# Shaping a minibinder against a fungal mRNA demethylase

A tryptophan on a strand of the target, next in sequence to an arginine, offers a broad aromatic face and a hydrogen-bond donor in one side chain. The target is an mRNA N(6)-methyladenine demethylase from Pezizomycotina, possibly just one domain of it, and the binder is an 82-residue minibinder. All structures and changes in binding described here are predictions, not measurements.

Target: MTTATPTATPPPPPLGHAHHAPPDHIRAFHKKLQRAGPDAWPEDIAVLDFDQYDASADDPLRRFPEYHRKRLKLEATLSRDHLDRVFSRFEAVAGGGVPLGAEDAGDVPVFTHDSVPGLQILPSLLPIRTQSSLLTTLLTVALDDTATHRNNLHAHYSIPSPCSFFSSPPDTILNPLDPTVHKPLTLSQALTKKLRWVTLGGQYDWTLKRYPTTTPPSFPGDVADLVTGCFPAVTPQAAIVNLYSPGDTLAPHRDISEASTKGLVSVSVGCTGVFVIGCDGEEEVLGVKLRSGDAVVMGGASRWAWHSVPKVLGGTCPAELEAWAGGGGGSSQWEGWMKGKRINLNVRQMWD

Starting binder: LTVRFENPEDEPDPEFLQELRDELAYYLSDSDDDSSSDDDVEGISATVRFENGFFHVDYTNDDDDDERYIQLPAANFSYPPR

That tryptophan is target W197, and the binder's N52 rests against it. The binder's fourth strand pairs backbone to backbone with target T249 and A251, while its first helix lays Y26 and Y27 against target R27, H30 and K31. Each round edits the current lead, the best design so far, and is compared with it.

## Round 1: Y26→Q, D58→Q and N76→M

Y26→Q, D58→Q and N76→M together give a much poorer predicted binder. In the current lead, helix residue Y26 lies against target R27 and K31, strand residue D58 forms a salt bridge with target R196, and loop residue N76 touches target P22 and hydrogen-bonds to the backbone of target P252. The variant cannot be placed reliably, so its contacts are unknown. An aromatic ring, a charge and a polar group go at once, and no single loss can be blamed.

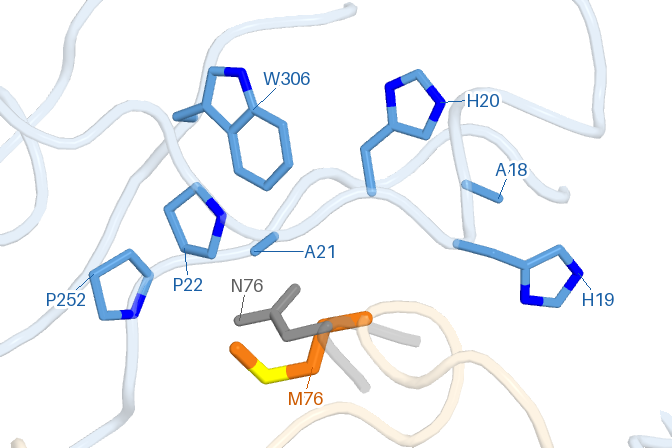
The N76→M edit near target H19, P22 and P252, with the old side chain in gray, the new one in orange and target residues in blue. Only one of the repeated predictions is pictured each time, with dashes for its possible hydrogen bonds; the text follows the consensus of the predictions, so the two can differ.

## Round 2: Y69→T

Y69→T, on the fourth strand, makes a better predicted binder and becomes the current lead. Tyrosine leaned on target R196 and D248. Threonine gives up side-chain packing with target D248 but adds a hydrogen bond to target R196, keeping the backbone bonds to target D248 and T249. Its short, branched shape also suits strands, which may help. Among other shifts, binder E51 moves its hydrogen bond from target H156 to W197.

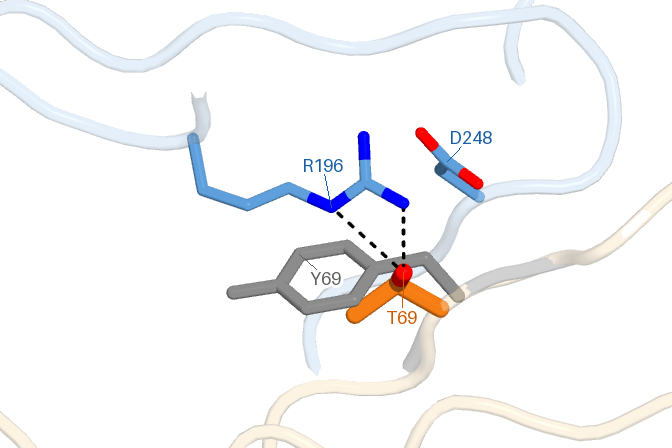
Y69→T beside target R196 and D248.

## Round 3: H56→F

With H56→F on the third strand, the design is a better predicted binder, and the edit is kept. Histidine only grazed target W197, whereas phenylalanine settles against both target R196 and W197. The larger, nonpolar ring probably covers the indole and the arginine side chain more fully, without burying polar nitrogens.

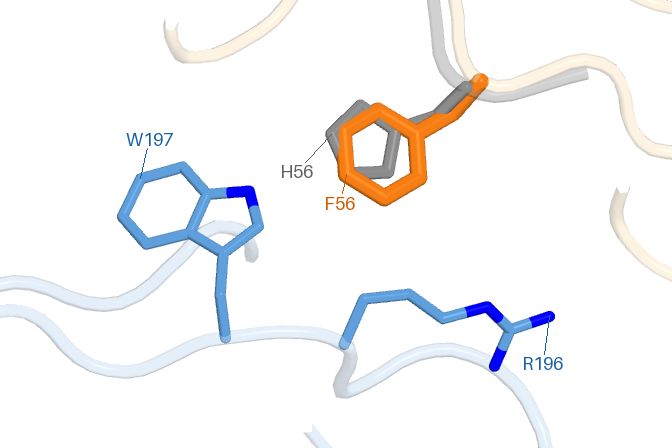
H56→F beside target R196 and W197.

## Round 4: G53→I

The loop edit G53→I yields a far poorer predicted binder and is dropped. Glycine scarcely reached target W206, while isoleucine presses against target Y204 and W206. Elsewhere, binder Y26 loses its hydrogen bond to the target R27 backbone, and binder D58 its salt bridge with target R196. This short loop may need a backbone shape that glycine adopts easily and isoleucine resists, so that added contact comes at the price of strain.

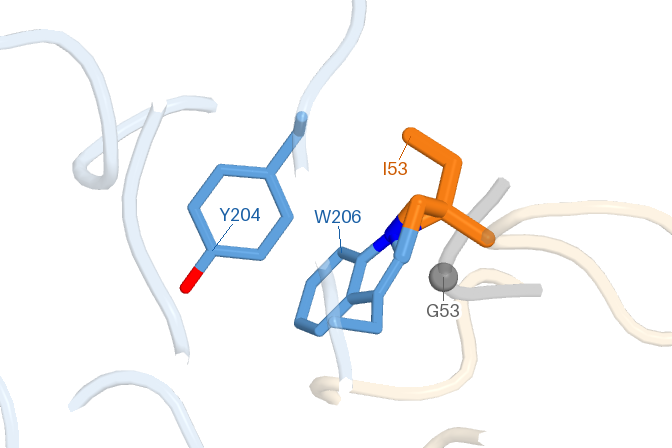
G53→I beside target Y204 and W206.

## Round 5: N52→Q

N52→Q, in the same loop, is neither a better nor a poorer predicted binder, so the current lead stands. Both residues rest on target W197 and make a backbone hydrogen bond to target W206. Lengthening the side chain while keeping its amide tip adds no steady contact.

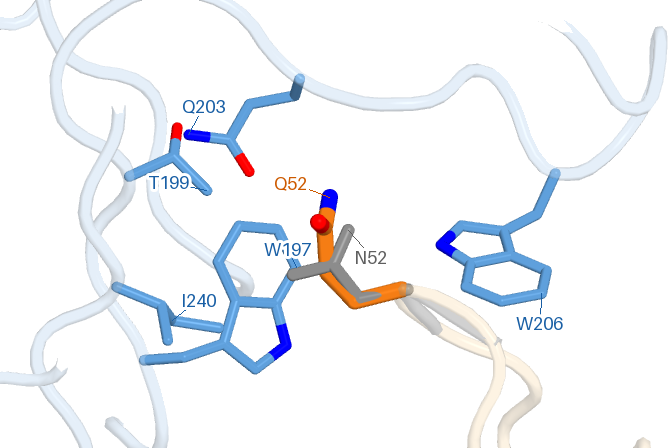
N52→Q among target W197, T199, W206 and I240.

## Round 6: N52→L, D66→E and S78→K

A better predicted binder comes from N52→L, D66→E and S78→K, and all three carry forward. L52 keeps asparagine's contacts and also reaches target T199 and I240, a largely nonpolar patch that should suit leucine better than either amide. Loop position 66 has no lasting target contact before or after, and K78 loses serine's faint touch on target H19. The design advances despite losing the salt bridge from binder D58 to target R196. Leucine is the likeliest contributor, though it is not tested alone.

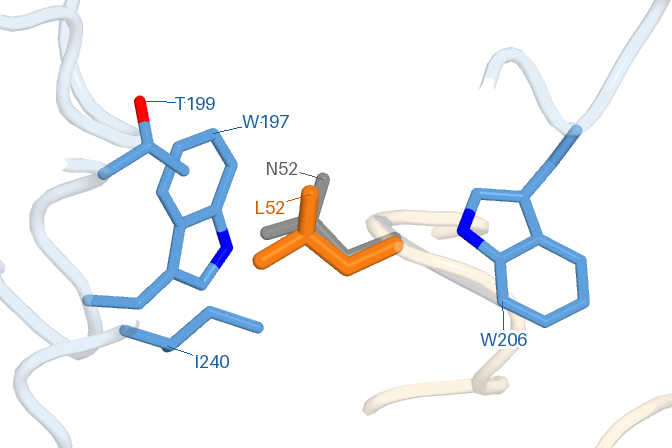
N52→L among target W197, T199, W206 and I240.

## Round 7: D39→E

D39→E leaves the design about as good a predicted binder as before and is not kept. Neither acid holds onto the target from this loop. A new backbone hydrogen bond from binder N76 to target H19 brings no evident benefit.

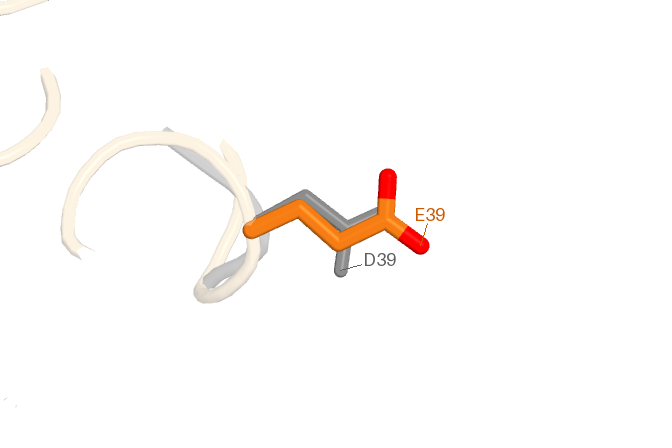
D39→E, with no target residue near enough to draw.

## Round 8: S31→T, V41→A and T69→Y

Combining S31→T, V41→A and T69→Y produces a much poorer predicted binder, and all are discarded. Loop position 31 keeps its backbone bond to target K31, and loop position 41 stays clear of the target. The restored tyrosine touches target R196, Y244 and D248 but lacks threonine's hydrogen bond to the arginine. Binder L52 also slips off target I240, while binder D58 regains its salt bridge. Round 2 makes tyrosine the main suspect, although the other edits may share the cost.

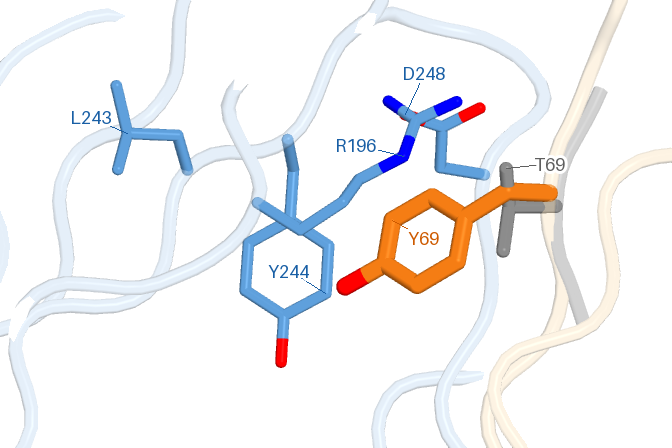
T69→Y beside target R196, Y244 and D248.

## Round 9: E23→P

E23→P, in the first helix, is a poorer predicted binder, so glutamate stays. Its salt bridge with target R27 disappears, and proline makes no steady contact in its place. Binder Y26 also loses its hydrogen bond to that arginine's backbone, though binder Y27 and S29 gain contacts. Proline both removes a charge and tends to distort helices, and either could explain the result.

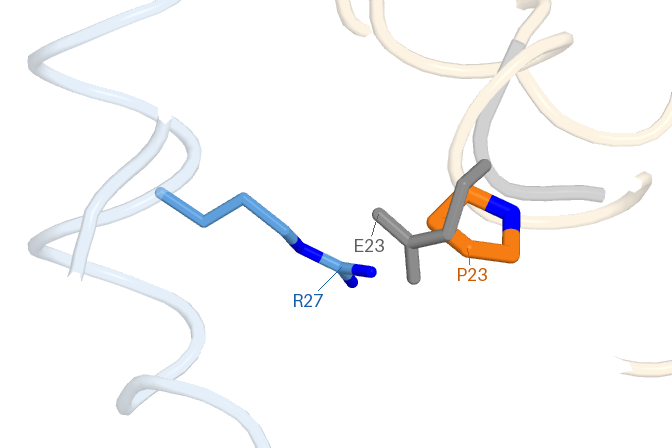
E23→P beside target R27.

## Round 10: S31→D

After S31→D, the design is an essentially equal predicted binder, and serine is retained. This loop residue bonds to target K31 through its backbone, which aspartate does just as well. The added charge forms no steady salt bridge, even with target R35 nearby.

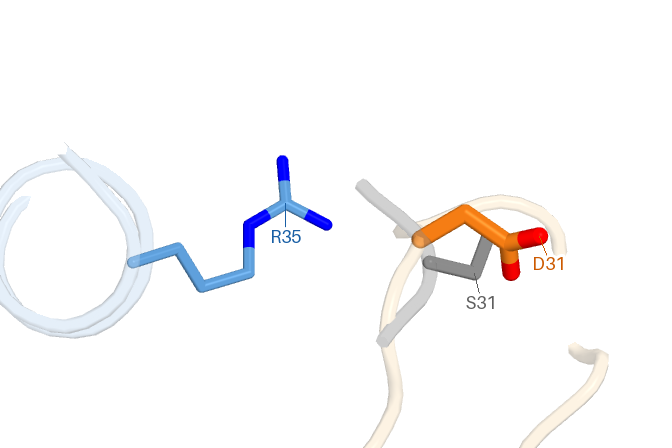
S31→D near target R35.

## Round 11: F50→L, E51→R and F54→T

The strand edits F50→L, E51→R and F54→T result in a far poorer predicted binder and are set aside. F50 lay against target W206, and F54 against target L250 and H253, but neither smaller replacement maintains contact. R51 still touches target W197, though it hydrogen-bonds to target H156 instead. Losing both aromatic contacts is plausibly costly, but that cost cannot be separated from the charge reversal.

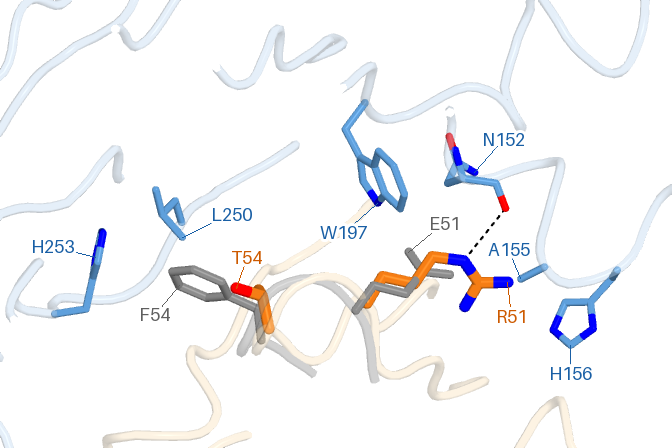
E51→R and F54→T with target H156, W197, L250 and H253.

## Round 12: D10→E

D10→E gives a comparable predicted binder, leaving the current lead in place. This loop position has no stable target contact with either acid. Binder E6 picks up a hydrogen bond to target H156, to no clear effect.

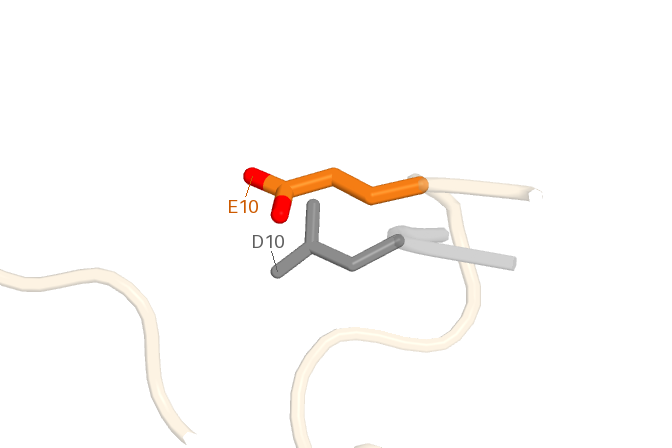
D10→E, with no target residue within drawing range.

## Round 13: S37→T

With S37→T, the design is no better or poorer a predicted binder, and the edit is not adopted. Neither side chain engages the target from this loop, so the extra methyl group has nothing there to cover.

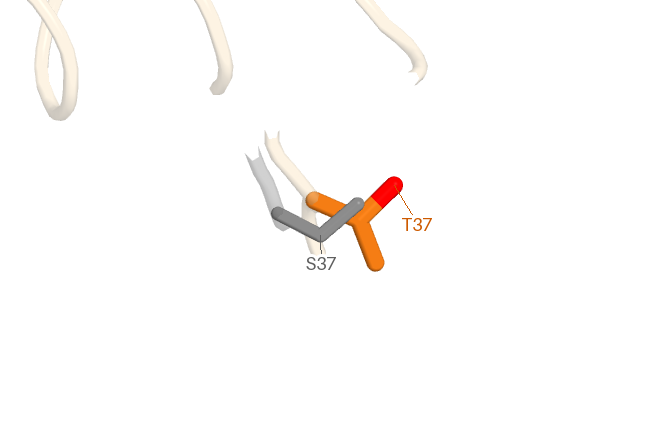
S37→T, with no target residue close enough to show.

## Round 14: E51→K

E51→K, on the second strand, makes a poorer predicted binder and is rejected. Lysine still lies against target W197 but loses the hydrogen bond, as arginine did in round 11. Glutamate can accept a bond from the indole NH, which neither basic side chain can do, and a positive charge may also be unwelcome in the region of target R196. New bonds from binder E6 to target H156 and binder D58 to target R196 do not compensate.

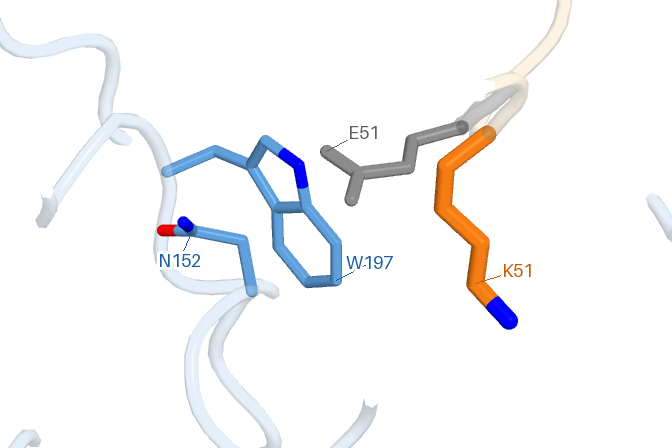
E51→K beside target N152 and W197.

## Round 15: I70→L

The I70→L variant is a similar predicted binder, so isoleucine remains on the fourth strand. It brushes target T249, and leucine brushes both target T249 and A251. Such glancing contact probably leaves little to choose between the two isomers.

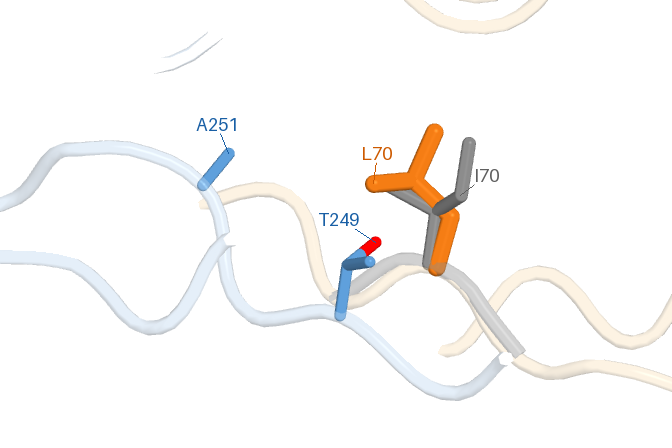
I70→L beside target T249 and A251.

## Round 16: D65→P

D65→P leaves an equally good predicted binder, or nearly so, and is not carried forward. Neither residue contacts the target steadily, and binder N76 again gains a backbone bond to target H19. Proline seems easier to accommodate in this loop than at helix position 23.

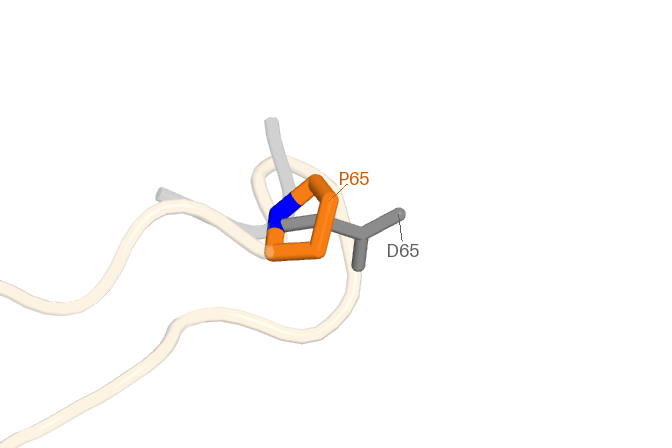
D65→P, with no target residue near enough to appear.

## What this target wants from a binder

The best design is the one from round 6, carrying N52→L, H56→F, D66→E, Y69→T and S78→K. It is a far better predicted binder than the start, with a confidently modelled interface.

Final binder: LTVRFENPEDEPDPEFLQELRDELAYYLSDSDDDSSSDDDVEGISATVRFELGFFFVDYTNDDDDEERTIQLPAANFKYPPR

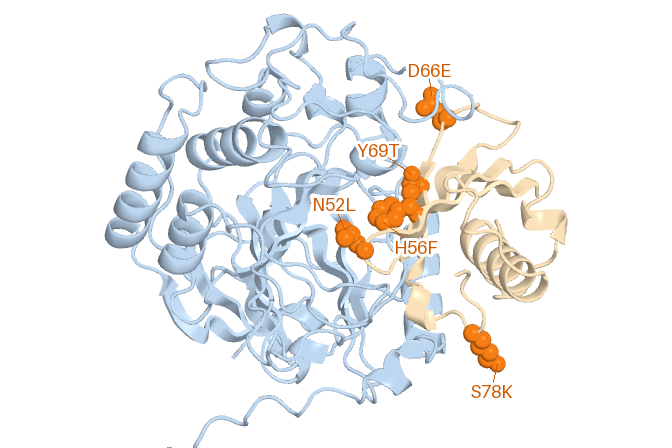
The final complex, with the target in pale blue, the binder in pale orange and side chains that differ from the start as orange spheres.

The predictions favor a close fit around target R196 and W197. On the binder, that means an aromatic ring at 56, a small hydrogen-bonding threonine at 69 and a glutamate at 51 that bonds to the tryptophan. A nonpolar leucine at 52, reaching target T199 and I240, also appears helpful, with glycine kept beside it at 53.

Around this core, the models support preserving E23 opposite target R27 and the backbone pairing of binder T69 and Q71 with target T249 and A251. The rings of binder Y26, Y27, F50 and F54 also carry the interface, though none is tested alone.

The predictions disfavor a branched isoleucine at 53, proline at 23, a positive charge at 51 and tyrosine at 69. The substitutions tried alone at 10, 31, 37, 39, 65 and 70 change little, and the D58 salt bridge appears dispensable. Added contact seems to pay only where the side chain suits both the target surface and the binder's own backbone.